# Fitting a nanobody to a bacterial endonuclease domain

The nanobody covers a hydrophobic patch bordered by aspartates, where a strand meets a helix on its target, a bacterial endonuclease domain-containing protein.

Target sequence: MDKVFNRKEQVPIRRELRNHPTAAEASLWYRLRGSRLGVKFRRQHGIGPYVVDFYCPTARLAIELDGDSHCSQEVAKRDSMRQAWMEAQGVRVLRFLNDDVFNDIEAVLAVIHDILG

Starting nanobody: QVQLVESGGGVVQPGRSLRLSCAASGSISSFNIVGWYRQAPGKQRELVASISISGKVTNYADSVKGRFTISRDNSKNTMYLQMNSLKPEDTAVYYCYAKNLVYRLGSSESSYKYWGQGTQVTVSS

Co-folded model of the target and the binder:
């Protein structure tokens, strides 16, 4: 099971991996899977033209994890339109930083539980 | 924009109780989690208790479970920590805090935390 990362040649890709690491998604999934909050979540779920990190069908709740809250005006506008489209379909969207998942997973789960409730 | 002010600290004997209060001077409706941390001399700041905005979800450090109770009074913009059966190891500065963990991309206030100034609790044998 060998993976080779070439740091010098993939700086933009490494930044994206750093800003949205698989480890944060895996950590939250471990706490959500198996209906551990009383409802079922799915990973990498398609909603129209978009894919969200986690989705609860019964609550119509999408969860997104991000590595960095700062971005260009263009990226922020595109993301706002994406979220507005999902909300028009009756889907609620929660966004968390990867760092909050790493450093304060219980708080992240408490927020999700409150929304489900 | 929110200021948190703790009160209720003091010096007490082991086995006694104290009730800490944390009053917010602004709206706390945007905060998802509020709670208490403590820091003993020479130690790292540690979580004591937290409570979600709805009041439905609480978390406690193992060392205080069964002895401490966190609560909130939304009408007074205040939260409380009832500390029963106090022990010398509970001696610390107690800080209240409030967090917002949910954000939108491109926001300058995506994830933030406010701290109070701290209140001393001393349990002396």
């Amino acid at each position: 099971m060998d993976k080779v990362f070439n740091r010098k040649e993939q700086v933009p890709i490494r930044r994206e991996l750093r800003n949205h690491p698989t480890a944060a998604e895996a950590s939250l999934w471990y706490r959500l899977r198996g209906s551990r909050l009383g409802v079922k979540f799915r990973r990498q779920h398609g909603i129209g033209p978009y894919v969200v990190d986690f989705y609860c069908p019964t609550a119509r709740l999408a969860i997104e994890l991000d590595g960095d809250s700062h971005c260009s005006q263009e990226v922020a506008k595109r993301d706002s339109m994406r979220q507005a489209w999902m909300e028009a379909q009756g889907v609620r969207v929660l966004r968390f930083l990867n760092d909050d998942v790493f450093n304060d997973i219980e708080a992240v789960l408490a927020v999700i539980h409150d929304i489900l409730g | 924009q929110v200021q948190l002010v703790e009160s209720g600290g003091g010096v007490v004997q082991p086995g006694r109780s104290l009730r800490l209060s944390c009053a917010a001077s602004g709206s706390i409706s945007s905060f998802n989690i509020v709670g208490w941390y403590r820091q003993a001399p020479g130690k790292q700041r540690e979580l004591v208790a937290s409570i979600s905005i709805s009041g439905k979800v609480t978390n406690y450090a193992d060392s205080v479970k069964g002895r401490f109770t966190i609560s909130r009074d939304n009408s007074k913009n205040t939260m409380y920590l009832q500390m029963n059966s106090l022990k010398p190891e509970d001696t610390a500065v107690y800080y209240c805090y409030a967090k917002n963990l949910v954000y939108r991309l491109g926001s300058s206030e995506s994830s933030y935390k406010y701290w109070g100034q701290g209140t001393q609790v001393t349990v002396s044998s």

Numbering is sequential along each chain rather than by an antibody scheme. The binder's CDR1 and CDR2 loops meet the target helix carrying Val111 and Asp114, while CDR3 runs beside target Leu94 through Leu97.

Every structure and binding effect here is computed by a predictive model, not measured. Each trial makes substitutions in the parent, the best binder so far.

## Trial 1

Problem: What happens with Ser54 to Trp in CDR2, plus Leu101 to Glu and Tyr103 to Phe in CDR3?

Solution: They are predicted to destabilize the complex greatly. The variant cannot be placed reliably, so its contacts are unknown. Plausible costs include a charge where leucine touched target Phe96, and losing the hydroxyls that could bond target Asp114 and Asp66.

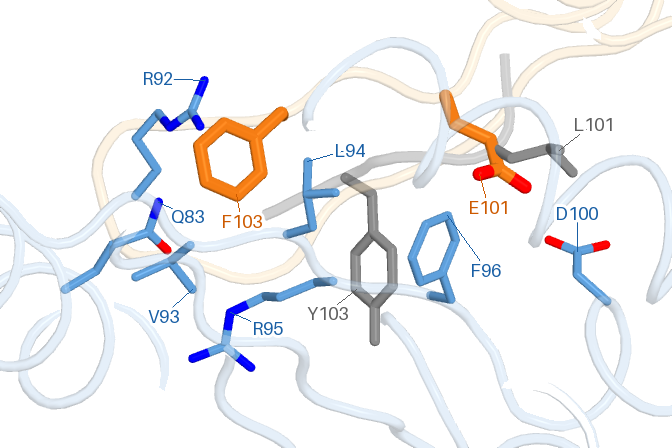
Tyr103 to Phe and Leu101 to Glu overlaid on the parent's pose, with old side chains gray, new ones orange, and target residues including Arg95, Phe96 and Asp100 blue. Dashes in these pictures mark polar contacts in a single prediction; some don't hold up in repeat predictions, and the text doesn't count them.

## Trial 2

Problem: How about Asn32 to Asp in CDR1, with Ser107 to Gly and Tyr112 to Ser in CDR3?

Solution: Predicted stability is about the same, and the parent stays. Binder Asp32 still rests against target Val111, and the other two positions have little contact to lose.

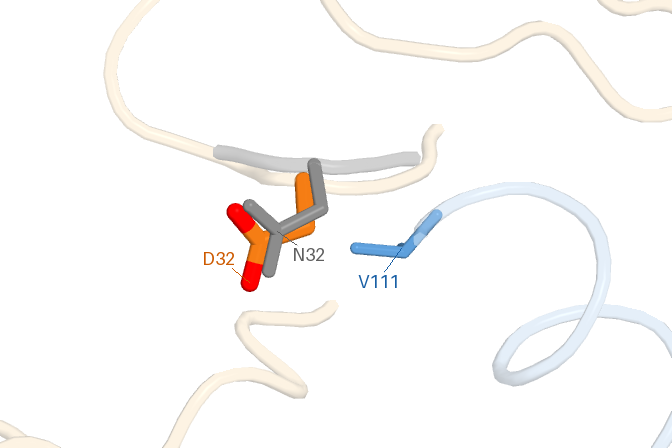
Asn32 to Asp beside target Val111.

## Trial 3

Problem: What does Leu101 to Ile do alone?

Solution: It is predicted to stabilize the complex and is carried forward. Isoleucine keeps leucine's contacts with target Phe96, Asp100 and Ala107, adding Asp104, Val108 and Val111. Branching nearer the backbone apparently fits this patch better.

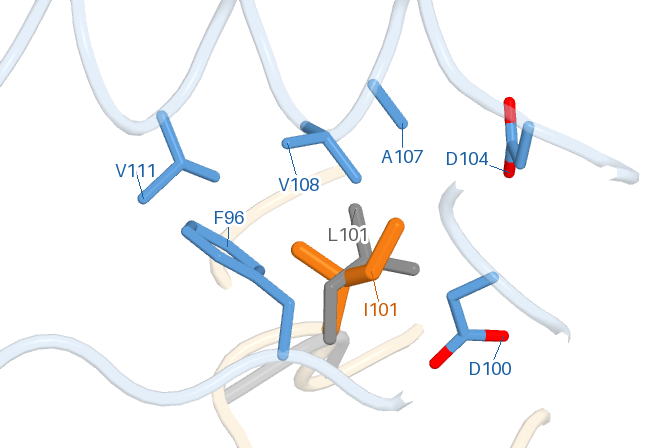
Leu101 to Ile among target Phe96, Val108 and Val111.

## Trial 4

Problem: What follows from Ser52 to Asp and Ser54 to Asp in CDR2, with Tyr103 to Arg?

Solution: The prediction is a destabilized complex. Binder Arg103 forms a salt bridge with target Asp66, but the pose shifts and both serines' hydrogen bonds to target Asp114 disappear. Binder Asp54 sits near that carboxylate, probably repelling it.

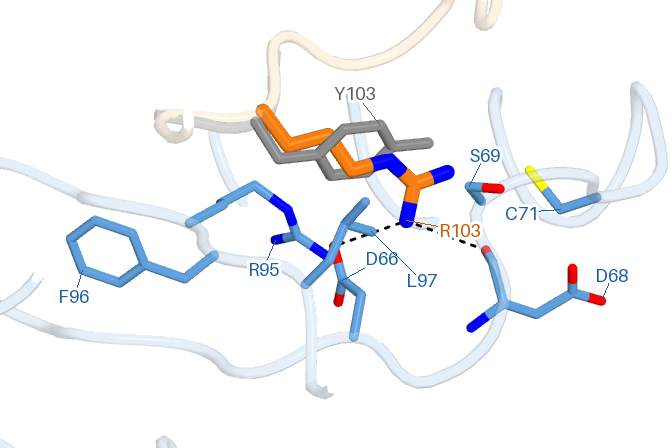
Tyr103 to Arg near target Asp66, Arg95 and Leu97.

## Trial 5

Problem: What if Tyr103 to Arg comes with Lys99 to Arg and Val102 to Ile, all in CDR3?

Solution: This set is predicted to stabilize the complex, and all three enter the parent. Binder Arg99 bridges target Asp100 and Asp104, where the parent's lysine reached only Asp100. The larger Ile102 adds target Val111, and Arg103 pairs with target Asp66 while bonding to the Asp68 and Ser69 backbone. Arginine seems suited to this acidic border, though no substitution can take sole credit.

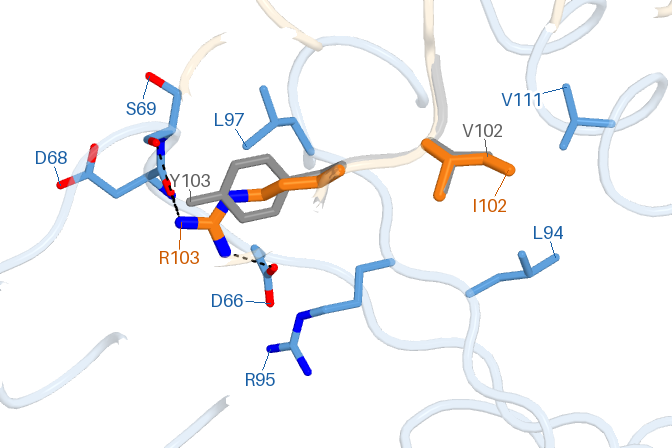
Tyr103 to Arg and Val102 to Ile with target Asp66, Leu94 and Val111.

## Trial 6

Problem: How do Asn59 to Gly in CDR2 and Arg99 to Thr fare?

Solution: A large destabilization is predicted. The short, neutral threonine loses the salt bridges to target Asp100 and Asp104, and the binder shifts. Its Asn59 only grazed the target, so those bridges are the likelier cause, although glycine may also loosen the backbone.

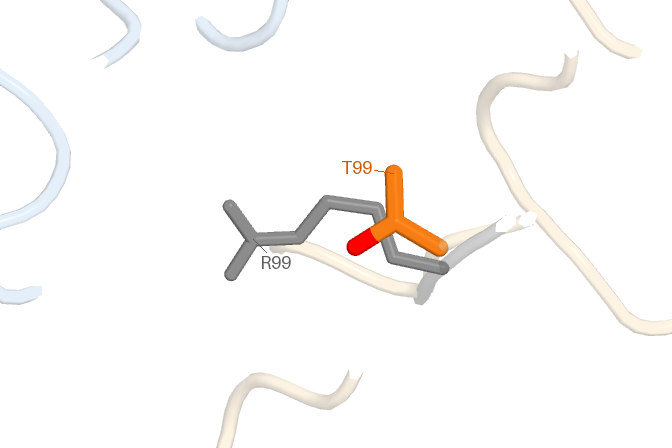
Arg99 to Thr, with the parent overlaid on the new pose.

## Trial 7

Problem: What comes of Ile101 to Val and Leu105 to Gln in CDR3?

Solution: Together they are predicted to destabilize the complex. The smaller valine no longer reaches target Asp104 or Ala107. Leucine lay against target Asp79, Ser80, Gln83 and Arg95, whereas glutamine merely brushes Ser80 and Gln83. Either loss could matter.

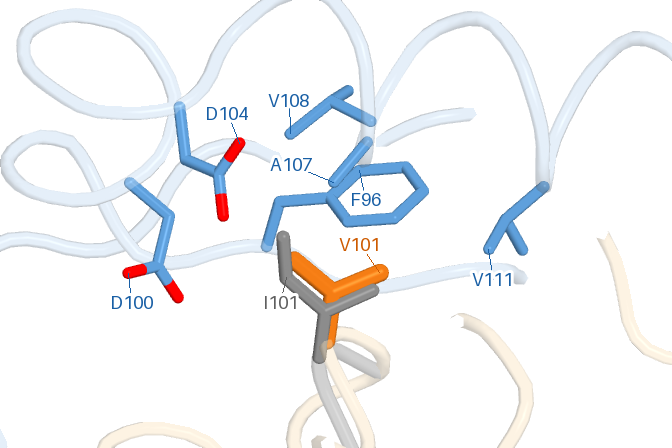
Ile101 to Val near target Phe96, Asp104 and Ala107.

## Trial 8

Problem: And Leu105 to Asp, Ser108 to Gln and Ser110 to Asn, also in CDR3?

Solution: The complex is predicted to be destabilized. Both serines made only faint contact, which now vanishes. Aspartate gives up leucine's packing, probably the larger cost, and its charge may be unwelcome near target Asp79.

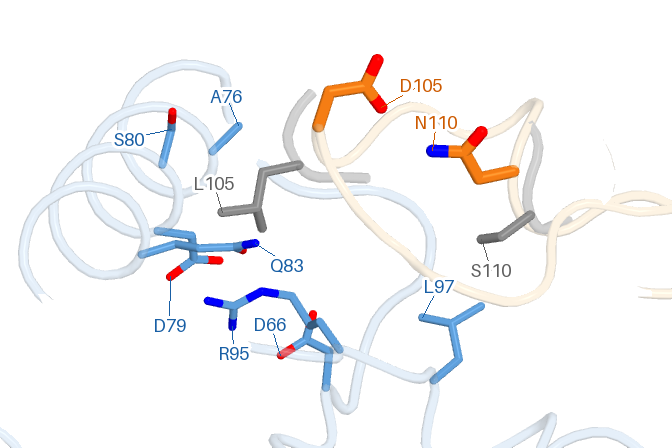
Leu105 to Asp and Ser110 to Asn with target Ala76, Asp79 and Leu97.

## Trial 9

Problem: What is the effect of Ser52 to Thr in CDR2 and Ser111 to Leu in CDR3?

Solution: The pair is predicted to stabilize the complex, and both are kept. Threonine preserves the hydrogen bond to target Asp114 and adds packing against Ala110. Where serine hardly reached the target, leucine touches Ser69 and forms a backbone hydrogen bond with Val11. Binder Lys113 also meets target Val11, suggesting that a broader interface helps.

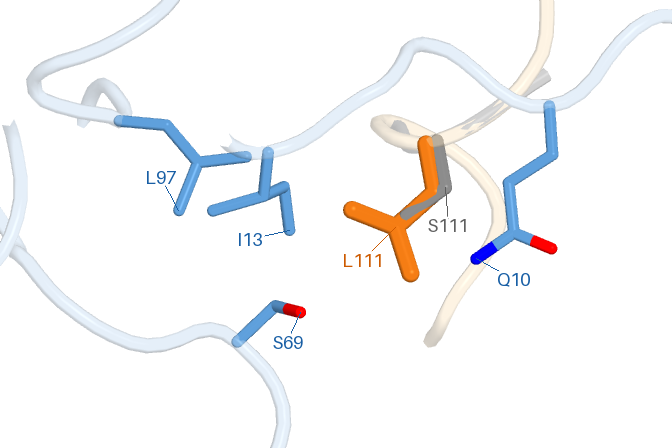
Ser111 to Leu near target Gln10, Ile13 and Ser69, with the parent overlaid on the new pose.

## Trial 10

Problem: Where does Leu105 to Val lead?

Solution: Predicted stability hardly moves, so leucine stays. Valine trades target Gln83 for Ala76 while retaining Asp79, Ser80 and Arg95. Unlike glutamine or aspartate, this aliphatic side chain seems to preserve enough packing.

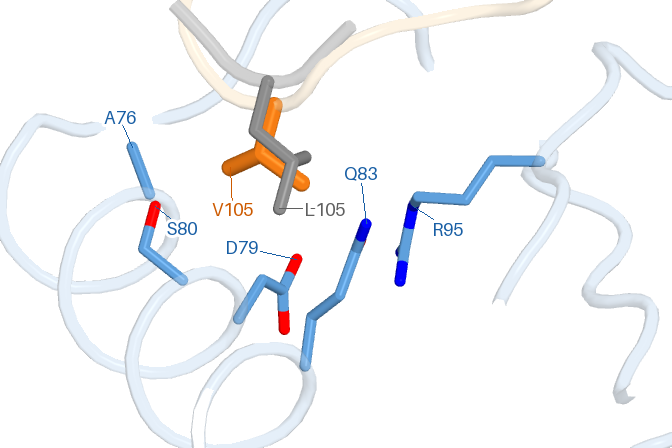
Leu105 to Val among target Ala76, Asp79 and Gln83.

## Trial 11

Problem: What should we expect from Ile102 to Val, Arg103 to Tyr and Tyr112 to Ser?

Solution: Destabilization is predicted. Valine loses target Val111, tyrosine cannot form the salt bridge to target Asp66, and the pose shifts. Binder Tyr112, without steady contact in trial 2, lies against target Lys8 and Gln10 in this parent, so the same substitution now removes packing.

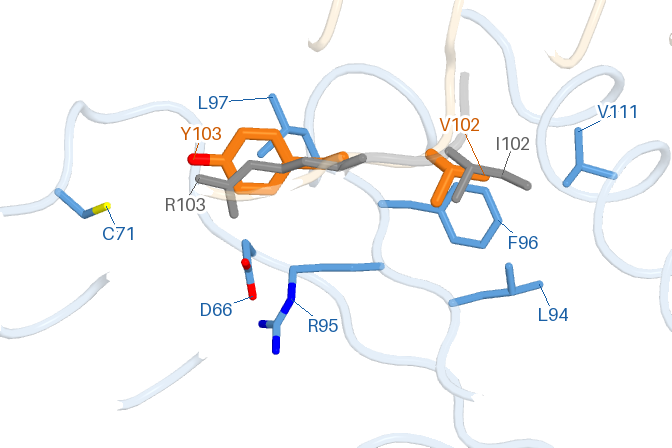
Arg103 to Tyr and Ile102 to Val with target Asp66, Phe96 and Val111.

## Trial 12

Problem: How does the complex respond to Ser54 to Lys and, in CDR3, Tyr114 to Phe?

Solution: It is predicted to be strongly destabilized. Lysine keeps the backbone hydrogen bond to target Asp114 but loses serine's side-chain bond, and no salt bridge replaces it. Phenylalanine loses tyrosine's contact with target Lys8, and the shifted binder's framework leaves target Asn6. Either substitution may be responsible.

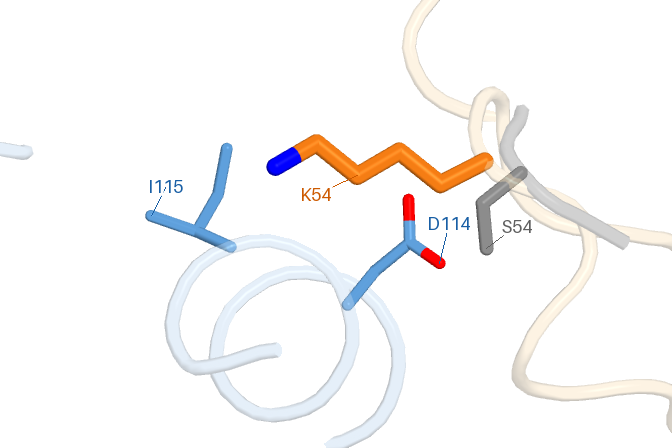
Ser54 to Lys beside target Asp114 and Ile115.

## Trial 13

Problem: What about Arg103 to Met, Leu111 to Phe and Tyr114 to Arg?

Solution: These are predicted to destabilize the complex severely. Methionine keeps the backbone bond to target Arg95 but has no charge for Asp66. The other two positions lose target Val11, Ser69 and Lys8 as the pose shifts, so the damage is probably shared.

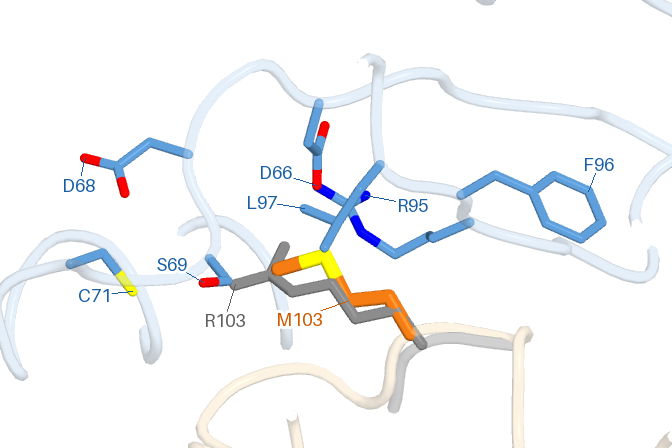
Arg103 to Met near target Asp66, Ser69 and Arg95.

## Trial 14

Problem: What does Arg99 to Tyr do by itself?

Solution: It is predicted to destabilize the complex. Tyrosine touches and hydrogen-bonds to target Asp100, but the salt bridges to Asp100 and Asp104 are gone and the binder moves. With trial 6, this suggests that positive charge matters here.

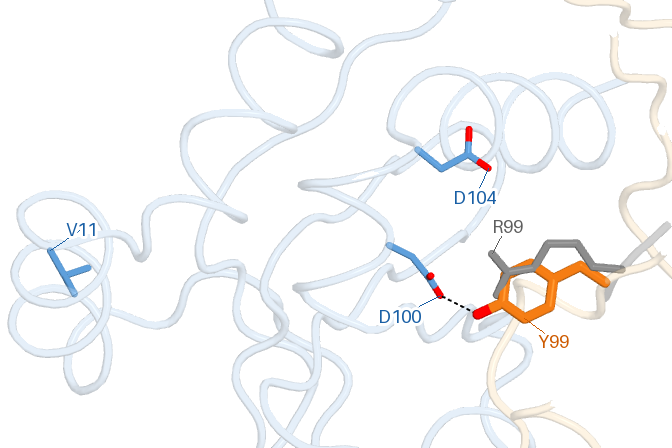
Arg99 to Tyr with target Val11, Asp100 and Asp104.

## Trial 15

Problem: What results from Ile101 to Leu and Ile102 to Val?

Solution: Restoring these starting residues is predicted to destabilize the complex. Both lose target Val111, and leucine also loses target Asp104 and Val108. As in trial 3, shape appears to count alongside hydrophobicity.

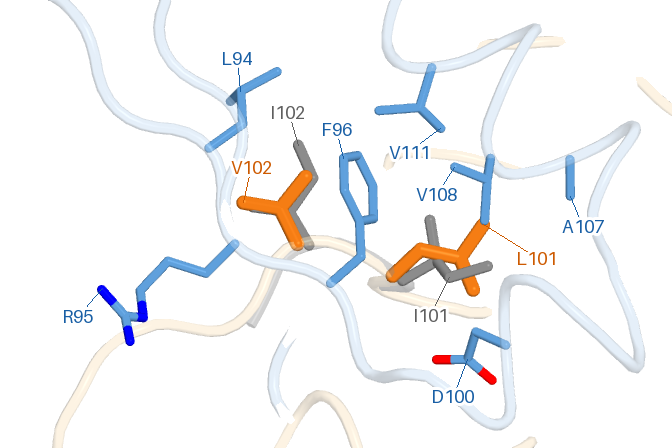
Ile101 to Leu and Ile102 to Val among target Phe96, Val108 and Val111.

## What this target wants

The best design comes from trial 9 and is predicted to form a far more stable complex than the starting nanobody. It carries Ser52 to Thr, Lys99 to Arg, Leu101 to Ile, Val102 to Ile, Tyr103 to Arg and Ser111 to Leu.

Final nanobody: QVQLVESGGGVVQPGRSLRLSCAASGSISSFNIVGWYRQAPGKQRELVASITISGKVTNYADSVKGRFTISRDNSKNTMYLQMNSLKPEDTAVYYCYARNIIRRLGSSESLYKYWGQGTQVTVSS

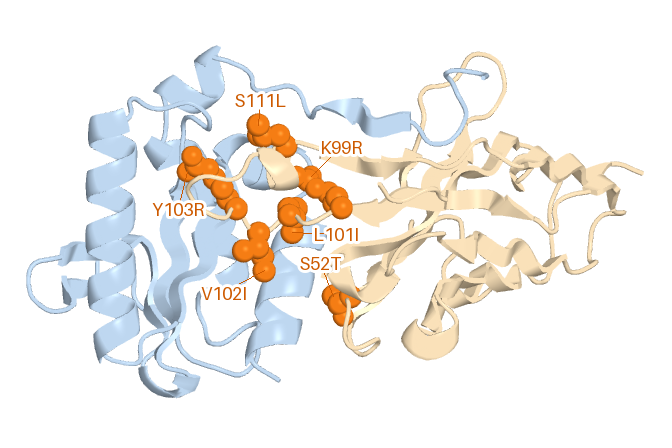
The final complex, with the target pale blue, the binder pale orange and side chains that differ from the start as orange spheres.

The predictions favor an aliphatic CDR3 core flanked by positive charges. Binder Ile101 and Ile102 cover target Phe96 and Val111, while binder Arg99 pairs with target Asp100 and Asp104, and binder Arg103 with target Asp66. Single substitutions support Ile101 and Arg99, whereas Ile102 and Arg103 are tested only in combinations. Binder position 105 accepts leucine or valine.

At the edges, the predictions favor small hydroxyl side chains at binder positions 52 and 54, facing target Asp114. They also favor keeping binder Leu111, Tyr112 and Tyr114, which join the framework in holding the target's N-terminal segment.

Choices to avoid, judging mostly from combined substitutions, are charged or bulky residues at binder position 54, neutral ones at 99, and polar ones at 101 or 105.